Designing a minibinder against a Lachnospiraceae ArsR family regulator

The target is an ArsR family transcriptional regulator from Lachnospiraceae, or possibly one domain of it.

Target sequence: MEHIPSVEEMQTVAMAMKHLGDPVRLRIFWILCHHEVCVMELAEMTQMSSPAVSHHLRLLKTANLICSKRNGKEMYYRAYDSELVNFLHHTIEDIAKITCPQK

Starting binder, a 91-residue helical miniprotein: MSEREIEELAERILDNDPFWRDSPAREDIKDFLVILIRHLNSSSEEDIRREYERYKRDYERLLRKEGEGNALVQVYRLVVEVFEEVLRRLQ

Backbone model:
């Protein structure tokens, strides 16, 4: 019998692909590929309210695209270092015709 | 390519893929393929070939590492097929 990805694995990839269709969430994801920031910093960078940013962060976290850690009083977010994130990051930059910020 | 032709190409690629043809995620991945084909349709041949080489290299590496039972490998396979079909049309 051929190797077949599980239903759960296919759903995880499909959910990640759906985020390419929401430009606000896509932009937040791209920022987190290059920066580790808290909700307030991200709200300032995107000119959004903190509750609106938190909503998008929850969806991205559920999709296993970002992680968080506590640093002092704040939760900080960044994109995972995974094959799926690497794929999405490069694909977004190709489609949007943008380049990674230099160090 | 017209939007109709783009969607038809995405459908054809999915119909020919045994993992995706009957997948419950078929429509979500089709939406992604349409976005990708549209991007390539507005890209220079040079950009298309450069992106193709990167995806193909990454696909081959991930396939060796994870095998065909990995969902991302199956996504990469579709992406490589899209590029190859678009490049074939440029001849």
């Amino acid at each position: 019998m051929e190797h077949i990805p599980s239903v759960e694995e296919m759903q995880t990839v499909a959910m990640a692909m759906k985020h390419l269709g929401d430009p606000v969430r896509l932009r937040i994801f791209w920022i987190l590929c290059h920066h580790e920031v808290c909700v307030m910093e991200l709200a300032e960078m995107t000119q959004m309210s903190s509750p609106a940013v938190s909503h998008h962060l929850r969806l991205l976290k559920t999709a296993n695209l970002i992680c968080s850690k506590r640093n002092g009083k704040e939760m900080y977010y960044r994109a995972y270092d995974s094959e799926l994130v690497n794929f999405l990051h490069h694909t977004i930059e190709d489609i949007a015709k943008i380049t990674c910020p230099q160090k | 390519m017209s939007e109709r032709e783009i969607e038809e190409l995405a459908e054809r690629i999915l119909d020919n893929d045994p993992f995706w043809r009957d997948s419950p995620a078929r429509e979500d991945i089709k939406d992604f393929l349409v976005i990708l084909i549209r991007h390539l349709n507005s890209s220079s041949e040079e950009d298309i070939r450069r992106e193709y080489e990167r995806y193909k290299r990454d696909y081959e590496r991930l396939l060796r590492k994870e095998g065909e039972g990995n969902a991302l490998v199956q996504v990469y396979r579709l992406v490589v097929e899209v590029f190859e079909e678009v490049l074939r049309r440029l001849q």

The site combines the target's N-terminal loop (Ile4, Pro5), the following helix (Met10, Ala14, Met17, Lys18) and a C-terminal helix (Glu83, Phe87, Thr91, Asp94, Ile95). All structures and binding outcomes here are computed, not measured. Mutations are always in the binder, and each design is built on and compared with the best design so far.

Design 1. A25F increases predicted affinity. In the loop before binder helix 2, Ala25 only grazes the target's Met10 and Ala14, whereas Phe25 lies against both and reaches Gln11. The ring probably buries a largely nonpolar surface that a methyl group leaves exposed. A25F is carried forward.

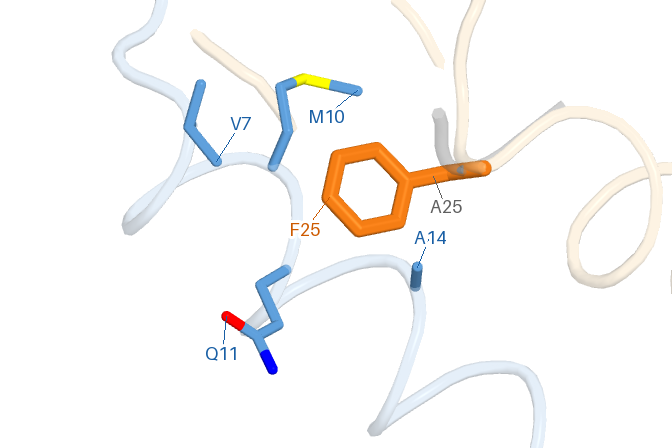
A25F beside target Val7, Met10, Gln11 and Ala14, with the old side chain gray, the new one orange and target residues blue. Throughout, dashed lines are the polar contacts of just the one model drawn; the text goes by what most predictions agree on, which may be fewer bonds.

Design 2. F25M+I35S+L72H+V79W is predicted to be severely damaging, and the complex cannot be modelled reliably. Besides replacing the Phe25 ring and shortening peripheral Ile35, it alters Leu72 and Val79 of binder helix 4, both of which rest against target Phe87. A polar histidine or bulky tryptophan may fit poorly there, but no mutation can be singled out.

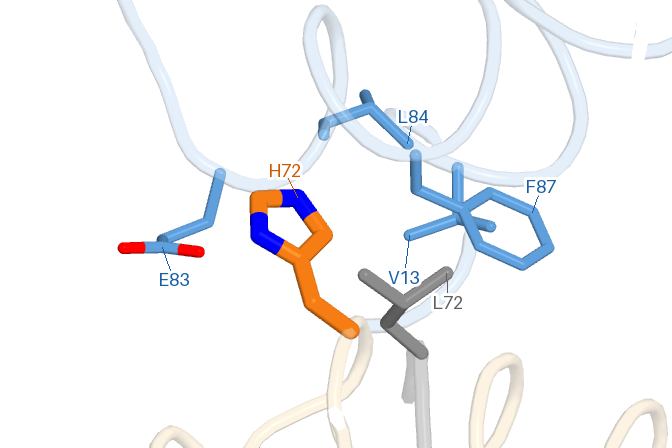
L72H with target Val13, Glu83, Leu84 and Phe87.

Design 3. I35R leaves predicted binding essentially unchanged. Like the isoleucine, Arg35 in binder helix 2 only skims target Leu20, Gly21 and Ile95, which may explain why a charge is tolerated. Binder His39 gains a hydrogen bond to the backbone of target Asp94, while binder Asp28 loses its salt bridge to target Lys18. Ile35 stays.

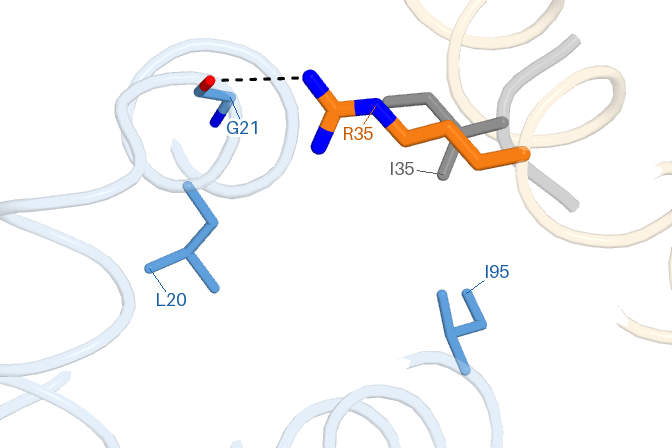
I35R near target Leu20, Gly21 and Ile95.

Design 4. Q74V is predicted to be tolerated, with no clear gain. Gln74 in binder helix 4 brushes target Pro5, and valine sits more firmly against Pro5 and Met10. Binder Ala71 loses its own contact with Met10, however, so the changes may cancel. The mutation is not kept.

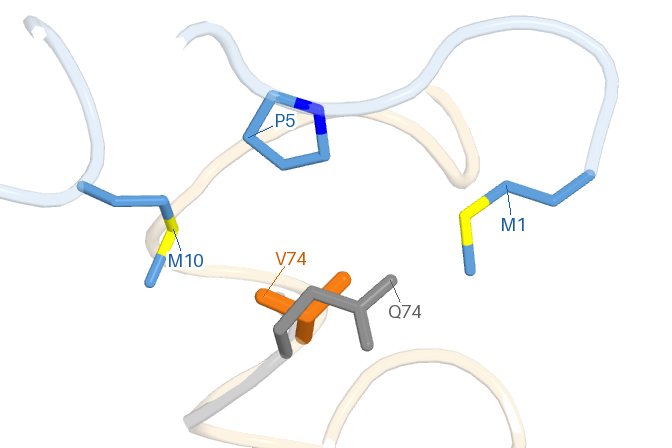
Q74V with target Met1, Pro5 and Met10.

Design 5. For H39L+V79E the predicted effect is strongly negative, and no dependable binding mode emerges. Binder His39 in helix 2 had rested against target Asp94 and Ile95, and binder Val79 against target Phe87. Burying a carboxylate beside that ring is a plausible cost, though H39L may also contribute.

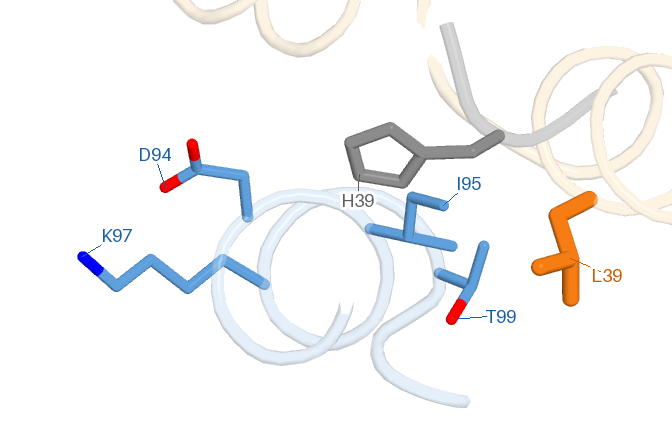
H39L with target Asp94, Ile95, Lys97 and Thr99.

Design 6. A71L comes out behind in the prediction. Ala71 in binder helix 4 nestles among target Pro5, Glu9, Met10 and Val13, and leucine keeps only Met10 and Val13. Binder Trp20 and Phe32 also lose hold of target Met10 and Leu20, respectively, and the Asp28 salt bridge disappears. The larger side chain probably props the two surfaces apart.

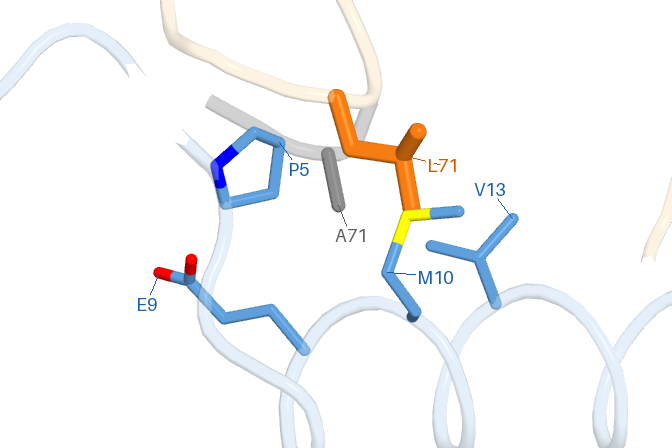
A71L among target Pro5, Glu9, Met10 and Val13.

Design 7. With H39L+R54H+L62H+K65R, predicted affinity decreases sharply. Leu39 meets target Ile95 and Thr99, but the mutated positions in binder helix 3 all disengage. Gone are the salt bridges from Arg54 to target Asp94 and from Lys65 to target Glu83, and the Leu62 contact with Glu83. Even Arg65, though still positive, finds no partner. Binder helix 2 gains contacts around target Lys18 and Gly21 while binder Phe32 and Val79 leave target Phe87, suggesting a shift away from the C-terminal helix.

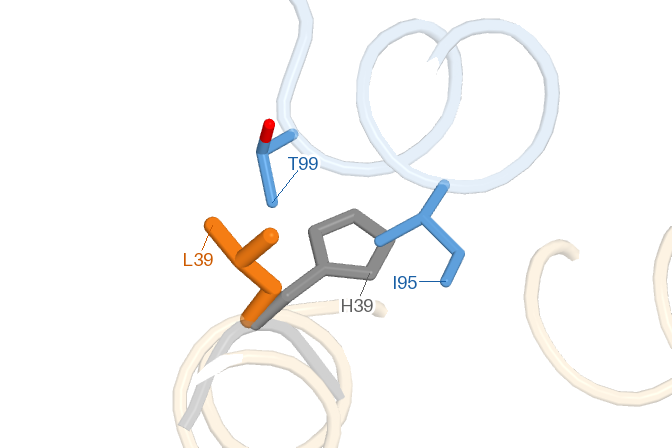
H39L near target Ile95 and Thr99, with the old binder laid onto the new pose.

Design 8. F32R+Y55F greatly reduces predicted binding, leaving the binder's placement uncertain. Phe32 in binder helix 2 had spanned target Met17, Leu20, Phe87 and Thr91, a mostly hydrophobic patch that likely suits arginine poorly. In helix 3, Y55F keeps the ring that met target Phe87 but removes the hydroxyl bonded to target Thr91. Either loss could matter.

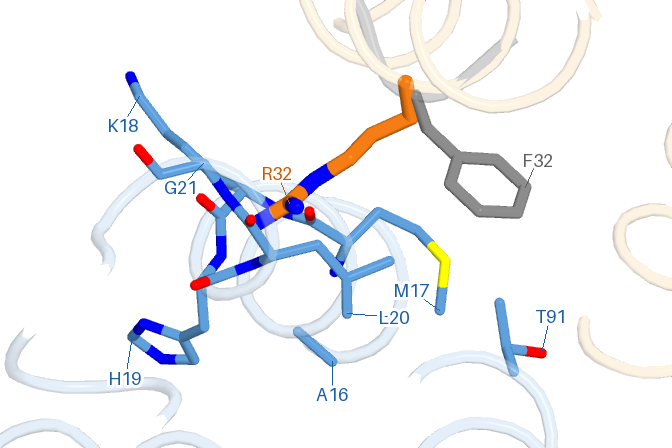
F32R, laid onto the earlier design's pose, with target residues including Met17, Leu20 and Thr91.

Design 9. F25G+D28V+E51I+E68D falls far behind in the prediction. Binder Gly25 retains only a faint touch on target Ala14. Val28 lies against target Ala14, Met17 and Lys18 but cannot form the salt bridge. Ile51 removes a like-charge pairing with target Asp94 along with most of that contact, while loop residue Asp68 creates such a pairing with target Glu2. Losing the Phe25 ring is a likely contributor, given design 1.

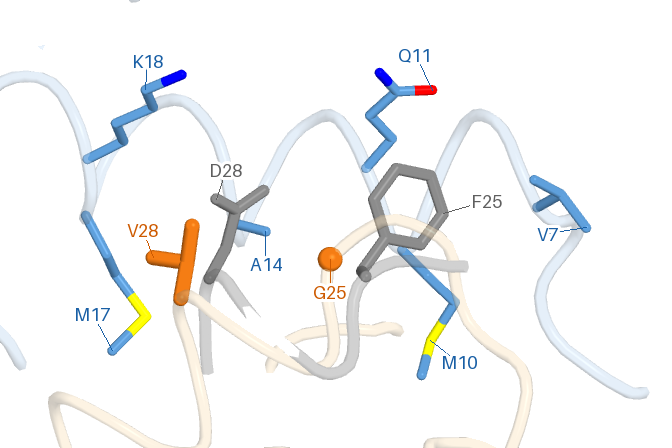
D28V and F25G with target Val7, Met10, Gln11, Ala14, Met17 and Lys18.

Design 10. The predicted effect of G69N+L72W is strongly negative, with no trustworthy model of the complex. Binder Gly69, in the loop before helix 4, had made a backbone hydrogen bond with target His3, and binder Leu72 had fitted against target Glu83, Leu84 and Phe87. Asparagine may disturb the loop, or tryptophan may overfill the space.

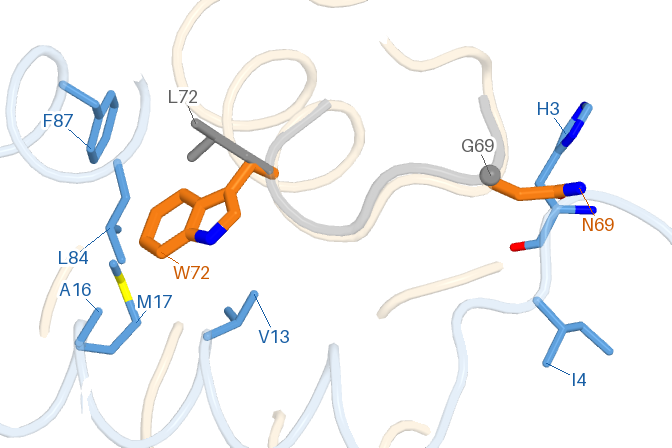
L72W and G69N with target residues including His3, Ile4, Leu84 and Phe87.

Design 11. D28T+S42I is predicted to be advantageous. In binder helix 2, Thr28 gives up the salt bridge to target Lys18 but lies against both Lys18 and Ala14. Position 42 makes no lasting target contact as serine or isoleucine. A small neutral residue may suit the surface beside Ala14, although the contacts do not establish which mutation helps. Both are carried forward.

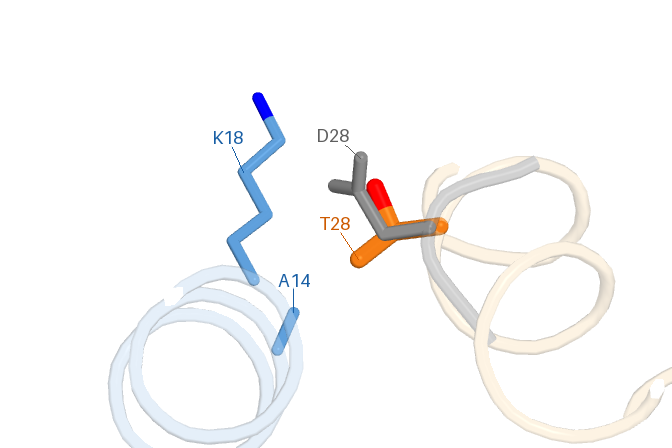
D28T beside target Ala14 and Lys18.

Design 12. R4E+F25A+D47S+G69A reduces predicted binding. Binder Ala25 again only grazes target Met10 and Ala14. Ala69 leans on target His3 and Ile4 in place of glycine's backbone hydrogen bond. Binder position 4 makes no contact either way, and Ser47 drops a marginal one with target Lys97. Reversing design 1 could account for the decline, though that is not isolated here.

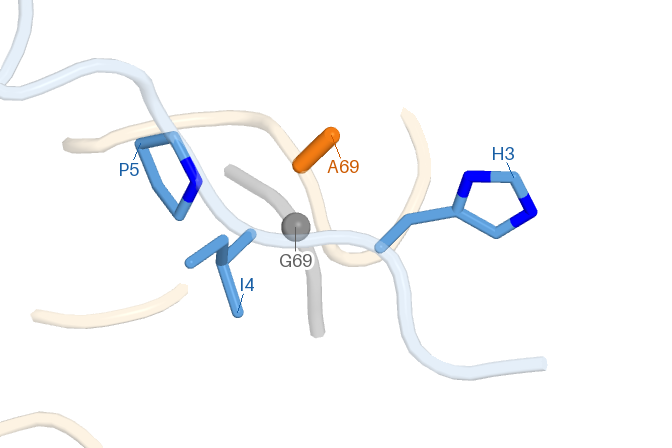
G69A with target His3, Ile4 and Pro5.

Design 13. Predicted affinity decreases with E51L+F83Y. Leu51 in binder helix 3 still touches target Asp94, now without a like charge, and binder Tyr55 gains a hydrogen bond to Asp94. Binder position 83 in helix 4 stays off the interface. Apart from binder Phe32 losing target Leu20, the contacts offer little explanation.

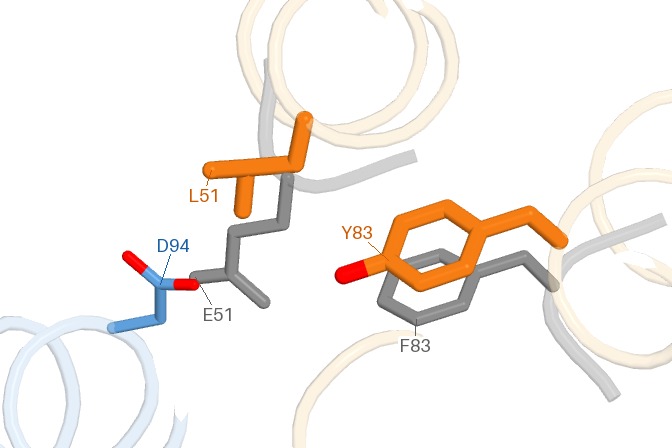
E51L and F83Y, with target Asp94.

Design 14. With P18I+F19A+R21G+S43I, predicted binding is improved. In the loop after binder helix 1, Ile18 reaches target Ile4, which proline did not, while Ala19 gives up most of phenylalanine's contact with target Pro5 and Met10. Binder loop positions 21 and 43 remain out of contact. Binder Trp20 now also meets target Val13, and binder Glu68 meets target His3. The loop may settle better against the target's N-terminal region, but the credit belongs to the set, and all four mutations are carried forward.

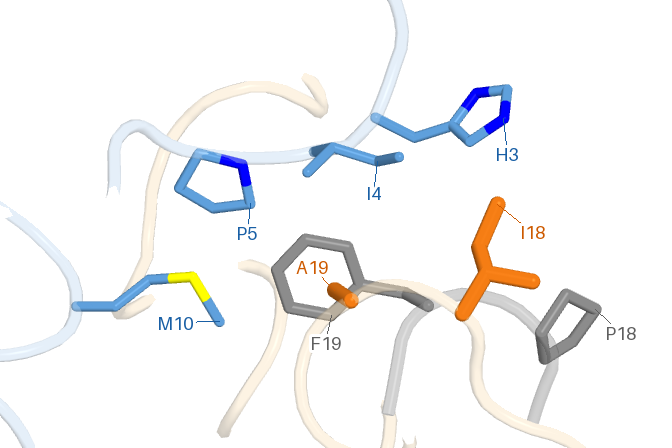
F19A and P18I with target His3, Ile4, Pro5 and Met10.

Design 15. A19G+E51R+L62E+E68D is predicted to be highly damaging. Binder Arg51 forms a salt bridge with target Asp94, but Glu62 puts a negative charge beside target Glu83, and binder Lys65 loses its bridge to that residue. The shorter Asp68 loses the hydrogen bond to target His3, Gly19 makes little contact, and binder Trp20 leaves target Val13. These losses plausibly outweigh the new ion pair.

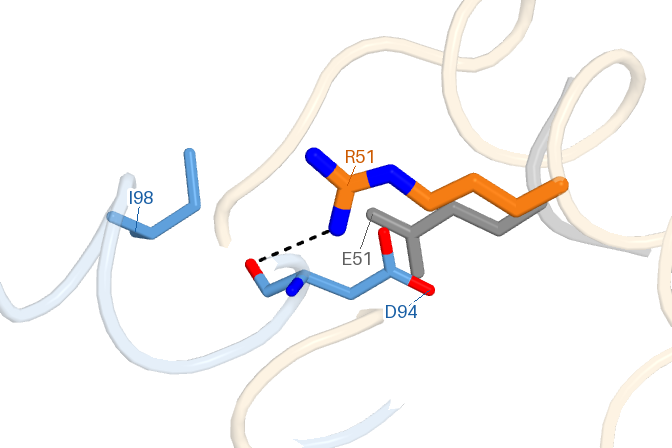
E51R with target Asp94 and Ile98.

Design 16. S23L+R61E+L62M+K65I comes out far behind in the prediction. Binder loop residue Leu23 makes firmer contact with target Met10, and Met62 still touches target Glu83. However, Glu61 and Ile65 abandon the salt bridges that arginine and lysine made to Glu83, and binder Trp20 loses target Val13. Stripping positive charge from this end of helix 3 is a likely cost.

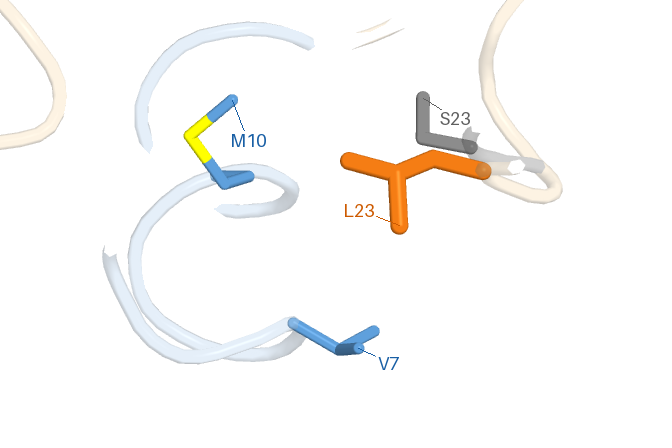
S23L near target Val7 and Met10.

Design 17. For F25N+D58F, predicted affinity drops steeply and the binding mode is unresolved. Binder Phe25 had covered target Val7, Met10, Gln11 and Ala14, which a small polar asparagine is unlikely to do. Asp58 in binder helix 3 had only skimmed target His90, and an aromatic ring there may add crowding.

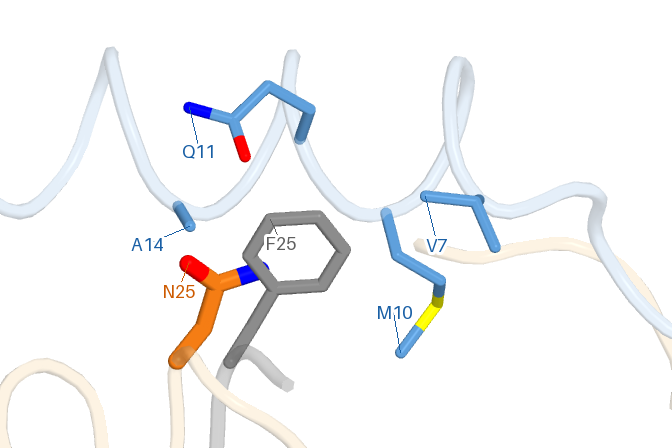
F25N with target Val7, Met10, Gln11 and Ala14.

Design 18. F25L+I29T has a large negative predicted effect. Binder Leu25 keeps target Met10, Gln11 and Ala14 but falls short of Val7. In helix 2, Thr29 nearly loses the contact isoleucine made with target Met17, and binder Trp20 leaves target Val13. Both mutations shrink a hydrophobic side chain, so reduced burial may explain the result.

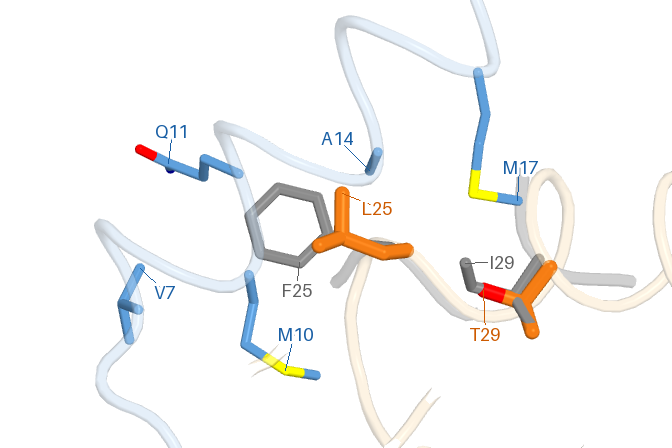
F25L and I29T with target Val7, Met10, Gln11, Ala14 and Met17.

Design 19. I29M leaves predicted binding about the same. Binder Met29 rests against target Met17 as isoleucine does, suggesting that either sizeable hydrophobic residue serves. Binder Phe32 trades target Thr91 for Leu20, and binder Ala71 gains target Val13. Ile29 stays.

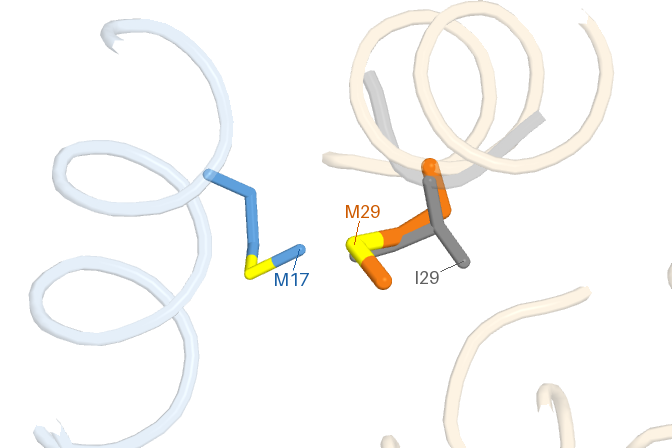
I29M beside target Met17.

The overall best is design 14, which carries P18I+F19A+R21G+A25F+D28T+S42I+S43I. It comes out far ahead of the starting binder in the prediction, with a confidently modelled interface.

Final sequence: MSEREIEELAERILDNDIAWGDSPFRETIKDFLVILIRHLNIISEEDIRREYERYKRDYERLLRKEGEGNALVQVYRLVVEVFEEVLRRLQ

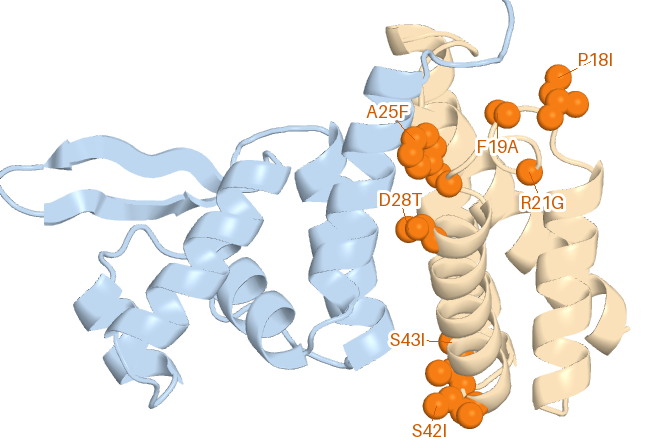
The final complex, with the target pale blue, the binder pale orange and side chains that differ from the start as orange spheres.

The predictions favor a binder that covers the target's hydrophobic surfaces closely. Over target Val7, Met10, Gln11 and Ala14, they favor an aromatic ring at binder position 25, the one gain traced to a single mutation. Nearby, binder Ile18 and Trp20 cover target Ile4, Met10 and Val13, and small Thr28 sits by target Ala14 and Lys18. Target Met17 takes isoleucine or methionine at binder position 29. Target Phe87 is surrounded by binder Phe32, Tyr55, Leu72, Val75, Tyr76 and Val79, with Tyr55 also hydrogen bonding to target Thr91. Binder position 71 is best kept small, while positions 35 and 74 tolerate the changes tried.

Along the edge, the predictions favor keeping binder Arg54 opposite target Asp94, binder Arg61 and Lys65 opposite target Glu83, and binder Glu68 and Gly69 beside target His3. They disfavor shrinking position 25, enlarging position 71, adding charge or bulk around target Phe87, and placing acidic residues near target Glu83, although the last two lessons rest on combined mutations.